Scientist: The target is the transcription regulator AsnC/Lrp ligand binding domain-containing protein from Polymorphobacter.

Target sequence: MQTFFIFVSCRRGQTYTVGRAILKEVPGVKEVSSISGKWDLLVQLAVDEARDVGELINERLAAIEGIRKTKTLVAYYVYNPEDVFF

Starting nanobody: QVQLQESGGGLVQTGGSLRLSCKASGRTSSIKSMAWSRQAPGKQREFVASILWENGYAYYSGSVKGRFTVSRDNAKETVYLQMNDLKPEDSAVYYCAAMDEDVFSTDPDDYAYWGRGTQVTVSS

Computed backbone of the complex, before any changes:
């Protein structure tokens, strides 16, 4: 399981439509949040094989009308509450 | 203190191929990712492709997907853009860029270093 966080900026007035399209069209999306600051959306994407993320972003995310810019961070490790249990 | 120099541009017919190179020099150990952008006359600069230096993960714009391939040669500190099935719409000045973060970004403001560009012209 490989996790990515994708910041998305949207064309004016299109944030809600883009956020819903991401949920519908991009497999592996766990959450889409509307956020404050420079970026409009934060997407958490999880895929079973890291080598497939390039195709997923290039084919599904990039095809969505209304996206202006993206910045994708690779999550090297995801800390969970169970990580502190013995 | 990173200098980038593009080469390999030129004139080519529709359907043809070109390979661009971007040589990095200076304090290149700070480079974590590199990208190609392009700018046609009267248009804004457009993201083309990027590659993470350590793992080779690559990201492409939808307009070039399946036709262009970005690659790197760490020993030569060089990134390549193989452009196949070229179309007149691909005509632009192609710029190489680099940043000290291992992220994919389509925002030109994230890139600290830029080359001077190389012209690609695709004739009908």
């Amino acid at each position: 399981m490989q996790t990515f966080f994708i910041f998305v900026s949207c064309r004016r007035g299109q944030t809600y439509t883009v956020g819903r399209a991401i949920l519908k069209e991009v497999p592996g999306v766990k959450e889409v949040s509307s956020i404050s600051g420079k970026w409009d959306l934060l997407v958490q994407l999880a895929v079973d094989e890291a080598r497939d993320v390039g195709e997923l972003i290039n084919e599904r995310l990039a095809a969505i009308e209304g996206i202006r810019k993206t910045k994708t961070l690779v999550a090297y490790y995801v800390y969970n509450p169970e990580d502190v249990f013995f | 203190q990173v200098q980038l120099q593009e080469s390999g541009g030129g004139l080519v017919q529709t359907g043809g191929s070109l390979r661009l190179s971007c040589k990095a020099s200076g304090r290149t150990s700070s480079i974590k990712s590199m990208a190609w952008s392009r700018q046609a006359p009267g248009k804004q600069r457009e993201f083309v492709a990027s590659i993470l230096w350590e793992n080779g993960y690559a990201y492409y714009s939808g307009s070039v997907k399946g036709r262009f391939t970005v690659s790197r040669d760490n020993a030569k500190e060089t990134v390549y853009l193989q452009m196949n099935d070229l179309k007149p719409e691909d005509s632009a000045v192609y710029y190489c860029a680099a940043m000290d973060e291992d992220v994919f970004s389509t925002d030109p403001d994230d890139y600290a270093y830029w080359g001077r560009g190389t012209q690609v012209t695709v004739s009908s």

Colleague: Every structure and binding outcome here is a computed prediction, not a measurement.

Scientist: Numbering each chain sequentially, what happens with Y59S in the nanobody's CDR2 and T106Q in its CDR3?

Colleague: Predicted affinity is about the same, so the starting nanobody remains the working design. Its Tyr59 lies against the target's Ile57 and Asn58, and its Thr106 hydrogen-bonds to the backbone of target Thr70. The candidate's placement is too uncertain to say what serine and glutamine do instead.

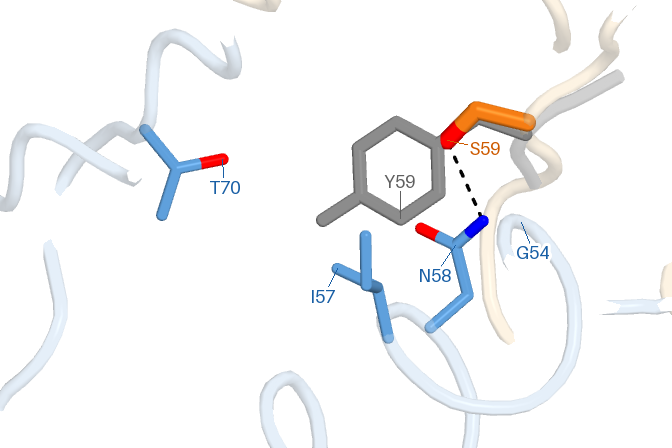
Y59S with target Gly54, Ile57, Asn58 and Thr70; close-ups show old side chains in gray, new ones in orange and target residues in blue. In every panel, a dashed line is a polar contact in that particular model; some don't hold up in repeat predictions, and the text doesn't count them.

Scientist: What about S105R, in CDR3?

Colleague: That ranks worse and is dropped. Ser105 only grazes the target's Thr70 and Lys71, and the arginine version has no dependable modelled structure. A positive charge beside that lysine may be repelled.

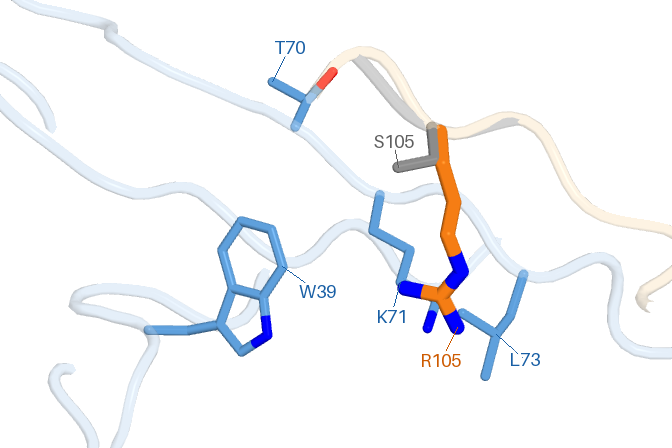
S105R laid onto the earlier design's pose, with target Trp39, Thr70, Lys71 and Leu73.

Scientist: And A58P in CDR2 together with D107Q in CDR3?

Colleague: The pair is computed to be unfavorable, and neither edit stays. Ala58 brushes the target's Gly54 and Asn58, while Asp107 forms salt bridges with target Lys38 and Lys69. Glutamine lacks the charge for those bridges, and proline restricts the backbone. Either could matter, but the candidate's position on the target is unresolved.

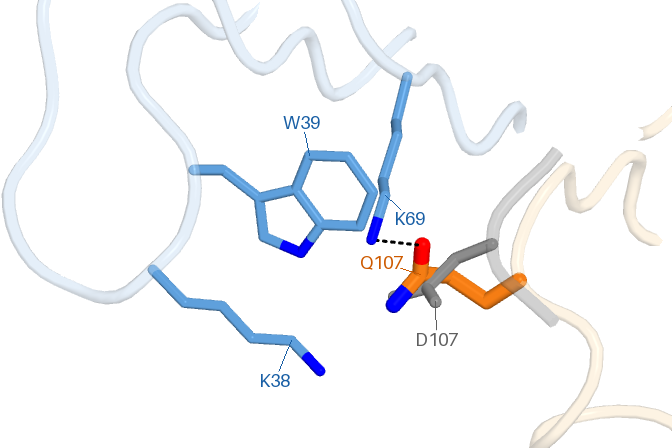
D107Q with target Lys38, Trp39 and Lys69.

Scientist: How does Y57W in CDR2 fare with S105M?

Colleague: Predicted affinity is higher, and this becomes the working design. Tyr57 rests on the target's Ala50, whereas the larger Trp57 meets Gln2 and Val74 on the target's strands. Met105 lies against target Lys71, which serine hardly reaches. Meanwhile, the binder's Asp110 switches its salt bridge from target Lys71 to Lys69, and Asp107 loses its own bridge to Lys69. Added nonpolar contact plausibly helps, though I can't divide the credit between the edits.

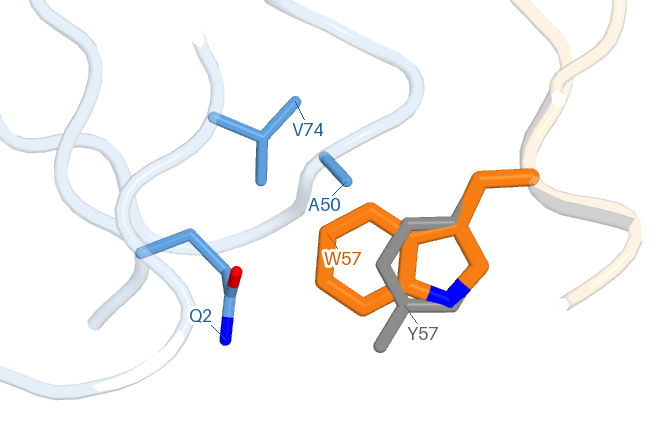
Y57W with target Gln2, Ala50 and Val74, the old binder laid onto the new pose.

Scientist: Does L52I, also in CDR2, make a difference?

Colleague: The ranking is essentially level, so leucine stays. Leu52 only skims the target's Val74 and Tyr76, and isoleucine makes no consistent contact. The binder's Phe104 picks up target Ile57, with no evident benefit. Position 52 seems peripheral enough for either hydrophobic shape.

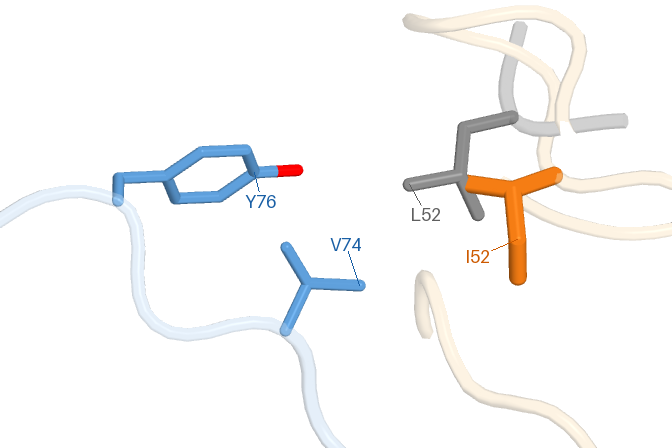
L52I with target Val74 and Tyr76.

Scientist: What does Y59N do?

Colleague: It ranks better and joins the working design. Tyr59 by now leans on Val53, Gly54 and Ile57 in a target helix. Asn59 gives up that packing and hydrogen-bonds to target Asn58, while the binder's Asp107 regains its salt bridge with target Lys69. An amide can both donate and accept hydrogen bonds, so it may suit this polar part of the helix better than a bulky ring.

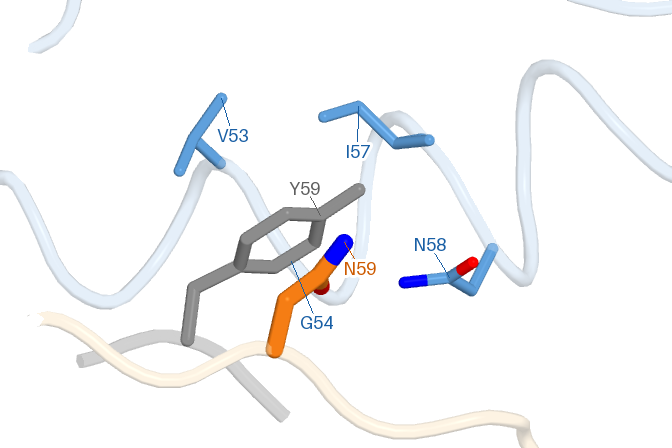
Y59N with target Val53, Gly54, Ile57 and Asn58.

Scientist: And T106S?

Colleague: This edit is computed to be favorable and is carried forward. Both residues pair backbone to backbone with the target's Thr70 and make a further hydrogen bond to its main chain. Ser106 sits against Thr70 but lacks a bond that threonine makes to its side chain, and the bridge from binder Asp107 to target Lys69 disappears again. Those contacts don't obviously explain a gain. Perhaps losing the methyl group lets the loop settle more comfortably along the strand.

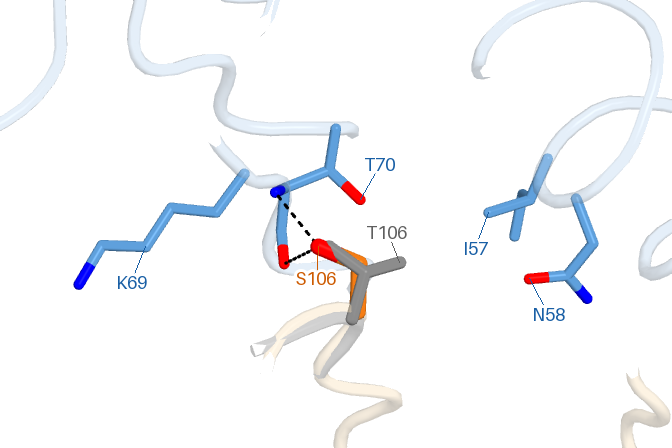
T106S with target Ile57, Asn58, Lys69 and Thr70.

Scientist: Suppose CDR3 takes both D102L and F104Y?

Colleague: Predicted affinity is much lower, and the working design keeps its residues. Asp102 hydrogen-bonds to the target's Tyr76, and Phe104 both rests on target Thr72 and pairs with its backbone. Leucine's side chain cannot hydrogen-bond, and tyrosine adds a hydroxyl that may lack room or a partner. No trustworthy arrangement emerges, and either edit could be responsible.

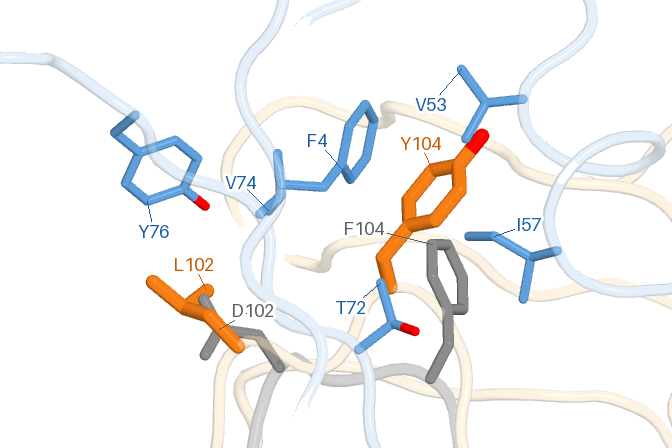
F104Y and D102L with target Phe4, Val53, Ile57, Thr72, Val74 and Tyr76.

Scientist: How about E101D, in the same loop?

Colleague: It ranks worse, so glutamate stays. Both acids form a salt bridge with the target's Lys71. The candidate even adds packing between the binder's framework Phe47 and target Asn58, plus a hydrogen bond from binder Ser106 to target Thr70. The contacts don't account for the decline, although the shorter aspartate might reach the lysine with poorer geometry.

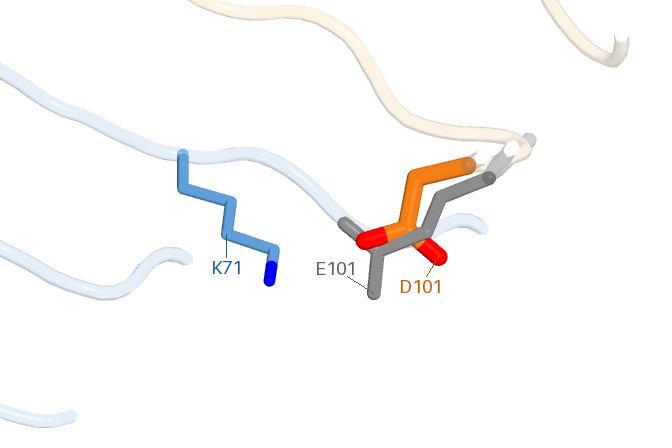
E101D with target Lys71.

Scientist: What comes of W57Y with M105D?

Colleague: Together they are computed to be strongly unfavorable and are set aside. Trp57 covers the target's Gln2, Phe4 and Val74. Tyrosine keeps Val74 and hydrogen-bonds to Gln2, but loses Phe4. Asp105 scarcely meets target Thr70 and Lys71, forming no salt bridge to replace methionine's packing. The binder's Ser106 also loses its hold on target Thr70. New contacts elsewhere, including a hydrogen bond from binder Asn55 to target Tyr76, apparently can't make up for these losses. Neither edit can be blamed alone.

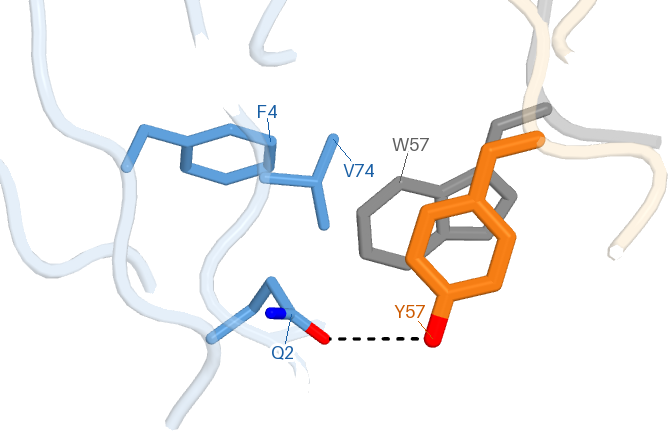
W57Y with target Gln2, Phe4 and Val74.

Scientist: And E54V in CDR2, combined with E101P?

Colleague: That candidate ranks far worse and isn't kept. Glu54 has no regular partner on the target, while Glu101 bridges to target Lys71. Proline removes that charge and could distort CDR3, which makes it the likelier cause. With both edits present and no reliable placement, that remains an inference.

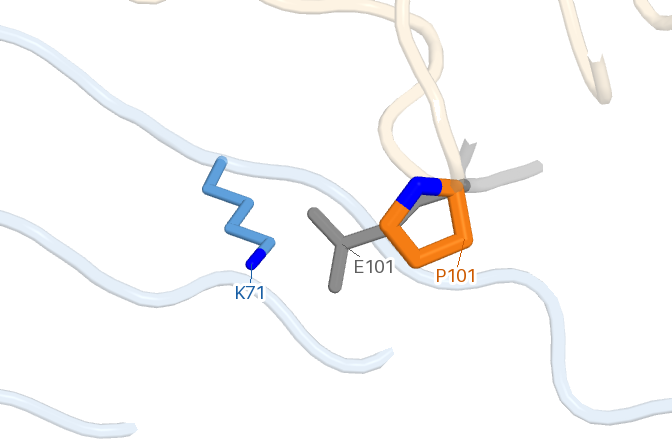
E101P laid onto the earlier design's pose, with target Lys71.

Scientist: What is the result for S106G?

Colleague: Predicted affinity is sharply lower, so serine remains. Gly106 loses serine's hydrogen bonds and packing with the target's Thr70, and the nanobody shifts. Its Phe104 and Met105 find new hydrophobic partners, but its Trp57 leaves target Phe4, Asn59 releases target Asn58, and Met105 comes off target Lys71. Glycine has the backbone atoms needed for pairing, so its flexibility and missing hydroxyl may be what loosens this part of the loop.

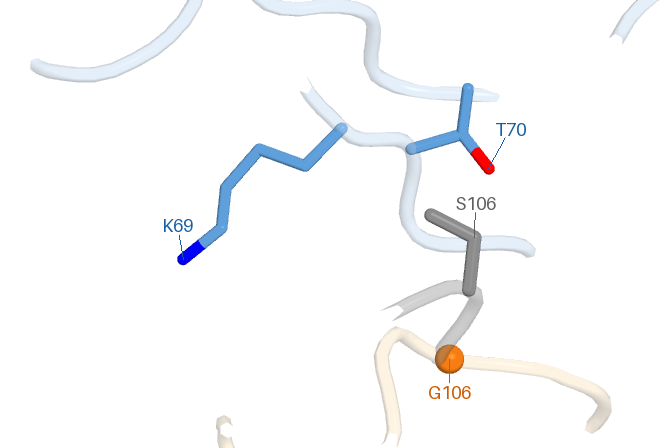
S106G with target Lys69 and Thr70.

Scientist: Further along CDR3, what about A112D?

Colleague: Predicted affinity is roughly unchanged, and the edit isn't adopted. Neither alanine nor aspartate makes lasting contact with the target, so the added charge seems to have no partner. Binder Phe47 gains packing on target Asn58, and binder Ser106 gains a bond to target Thr70. Both also appear with E101D, which suggests they say little about the outcome.

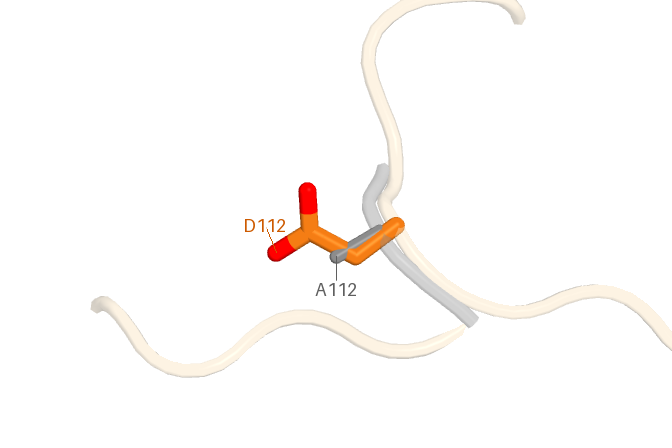
A112D, with no target residue close enough to be drawn.

Scientist: How do E54S and N55L do together in CDR2?

Colleague: They rank better, and the working design takes both. Neither Glu54 nor Asn55 engages the target consistently, but Ser54 nestles against target Tyr76 and Leu55 against target Val74. The binder's Trp57 also trades target Gln2 for Ile57 and Thr72, and its Phe47 meets target Asn58. Replacing an acid and an amide with a small residue and a hydrophobic one plausibly lets CDR2 cover more of this largely nonpolar surface. Their separate contributions are unknown.

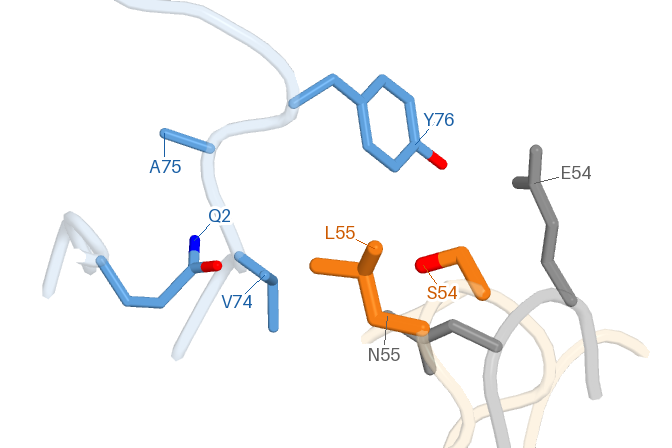
N55L and E54S with target Gln2, Val74, Ala75 and Tyr76.

Scientist: What happens with F104N?

Colleague: It is computed to be highly unfavorable, so phenylalanine stays. Phe104 now packs against the target's Ile57, Asn58 and Thr72, spanning helix and strand. Asn104 retains the backbone hydrogen bond with Thr72 but loses all that packing, and the binder's framework Lys65 loses its salt bridge to target Glu59. Backbone pairing alone seems insufficient here, and a small polar amide probably cannot fill the space the ring occupies.

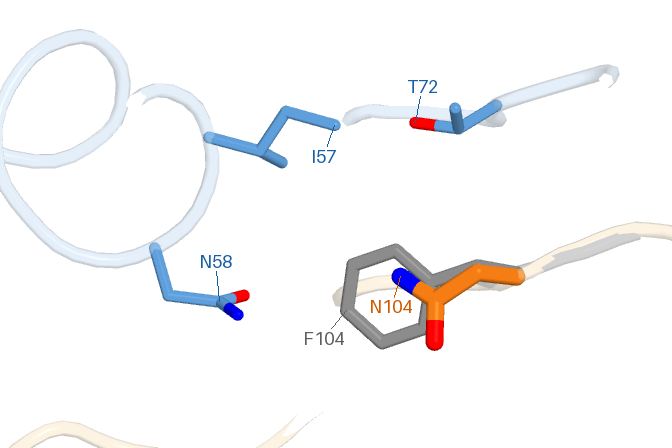
F104N with target Ile57, Asn58 and Thr72.

Scientist: And S54F with D102W?

Colleague: The pair ranks much worse and is discarded. Both original residues meet the target's Tyr76, Ser54 by packing and Asp102 through a hydrogen bond. Large rings at both positions might crowd that tyrosine, and the acid's bond would be forfeited. The modelled complex is too uncertain to confirm this or separate the edits.

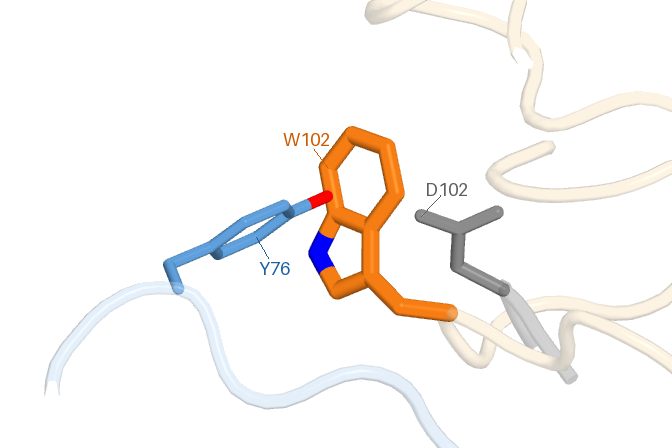
D102W with target Tyr76.

Scientist: Which design comes out best overall?

Colleague: The working design carrying E54S, N55L, Y57W, Y59N, S105M and T106S. Its predicted affinity is far higher than the starting nanobody's, and its interface is modelled with confidence.

Final nanobody: QVQLQESGGGLVQTGGSLRLSCKASGRTSSIKSMAWSRQAPGKQREFVASILWSLGWANYSGSVKGRFTVSRDNAKETVYLQMNDLKPEDSAVYYCAAMDEDVFMSDPDDYAYWGRGTQVTVSS

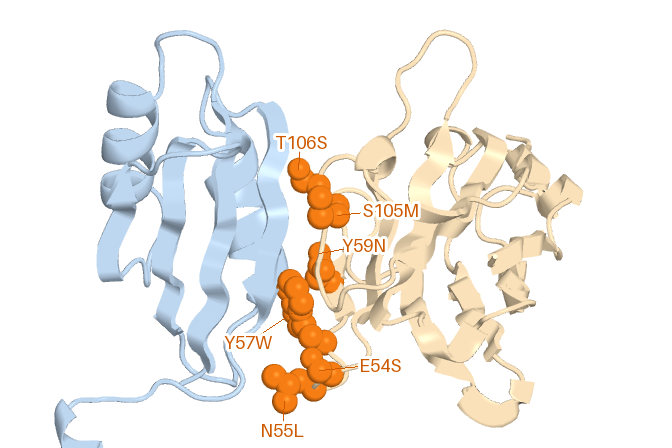
The whole final complex, with the target in pale blue, the binder in pale orange and side chains that differ from the start as orange spheres.

Scientist: So what does this target want from a binder?

Colleague: The predictions favor a CDR3 that pairs with the target's strand, through the backbones of binder positions 104 and 106 at target Thr72 and Thr70. Position 104 suits phenylalanine, which also reaches the helix, and 106 does best with serine's small hydroxyl side chain. The binder's Val103 and Met105 add nonpolar contact along target Lys71. Acids surround this core: binder Glu101 bridges to target Lys71, Asp110 bridges to target Lys69 with Asp107 alongside, and Asp102 bonds to target Tyr76.

In CDR2, they favor a large aromatic at 57 over the target's Phe4, Ile57, Thr72 and Val74, a small residue at 54 paired with a hydrophobic one at 55, and an amide at 59 facing target Asn58. The binder's framework supports the helix contact through Phe47, Tyr60 and Lys65.

The predictions argue against asparagine at binder position 104, glycine at 106, arginine at 105 and a shorter acid at 101. Proline at 58 or 101, aspartate at 105, tyrosine at 104, bulky rings at 54 and 102, and removing the charge at 102 or 107 also look risky, though that evidence comes only from paired edits.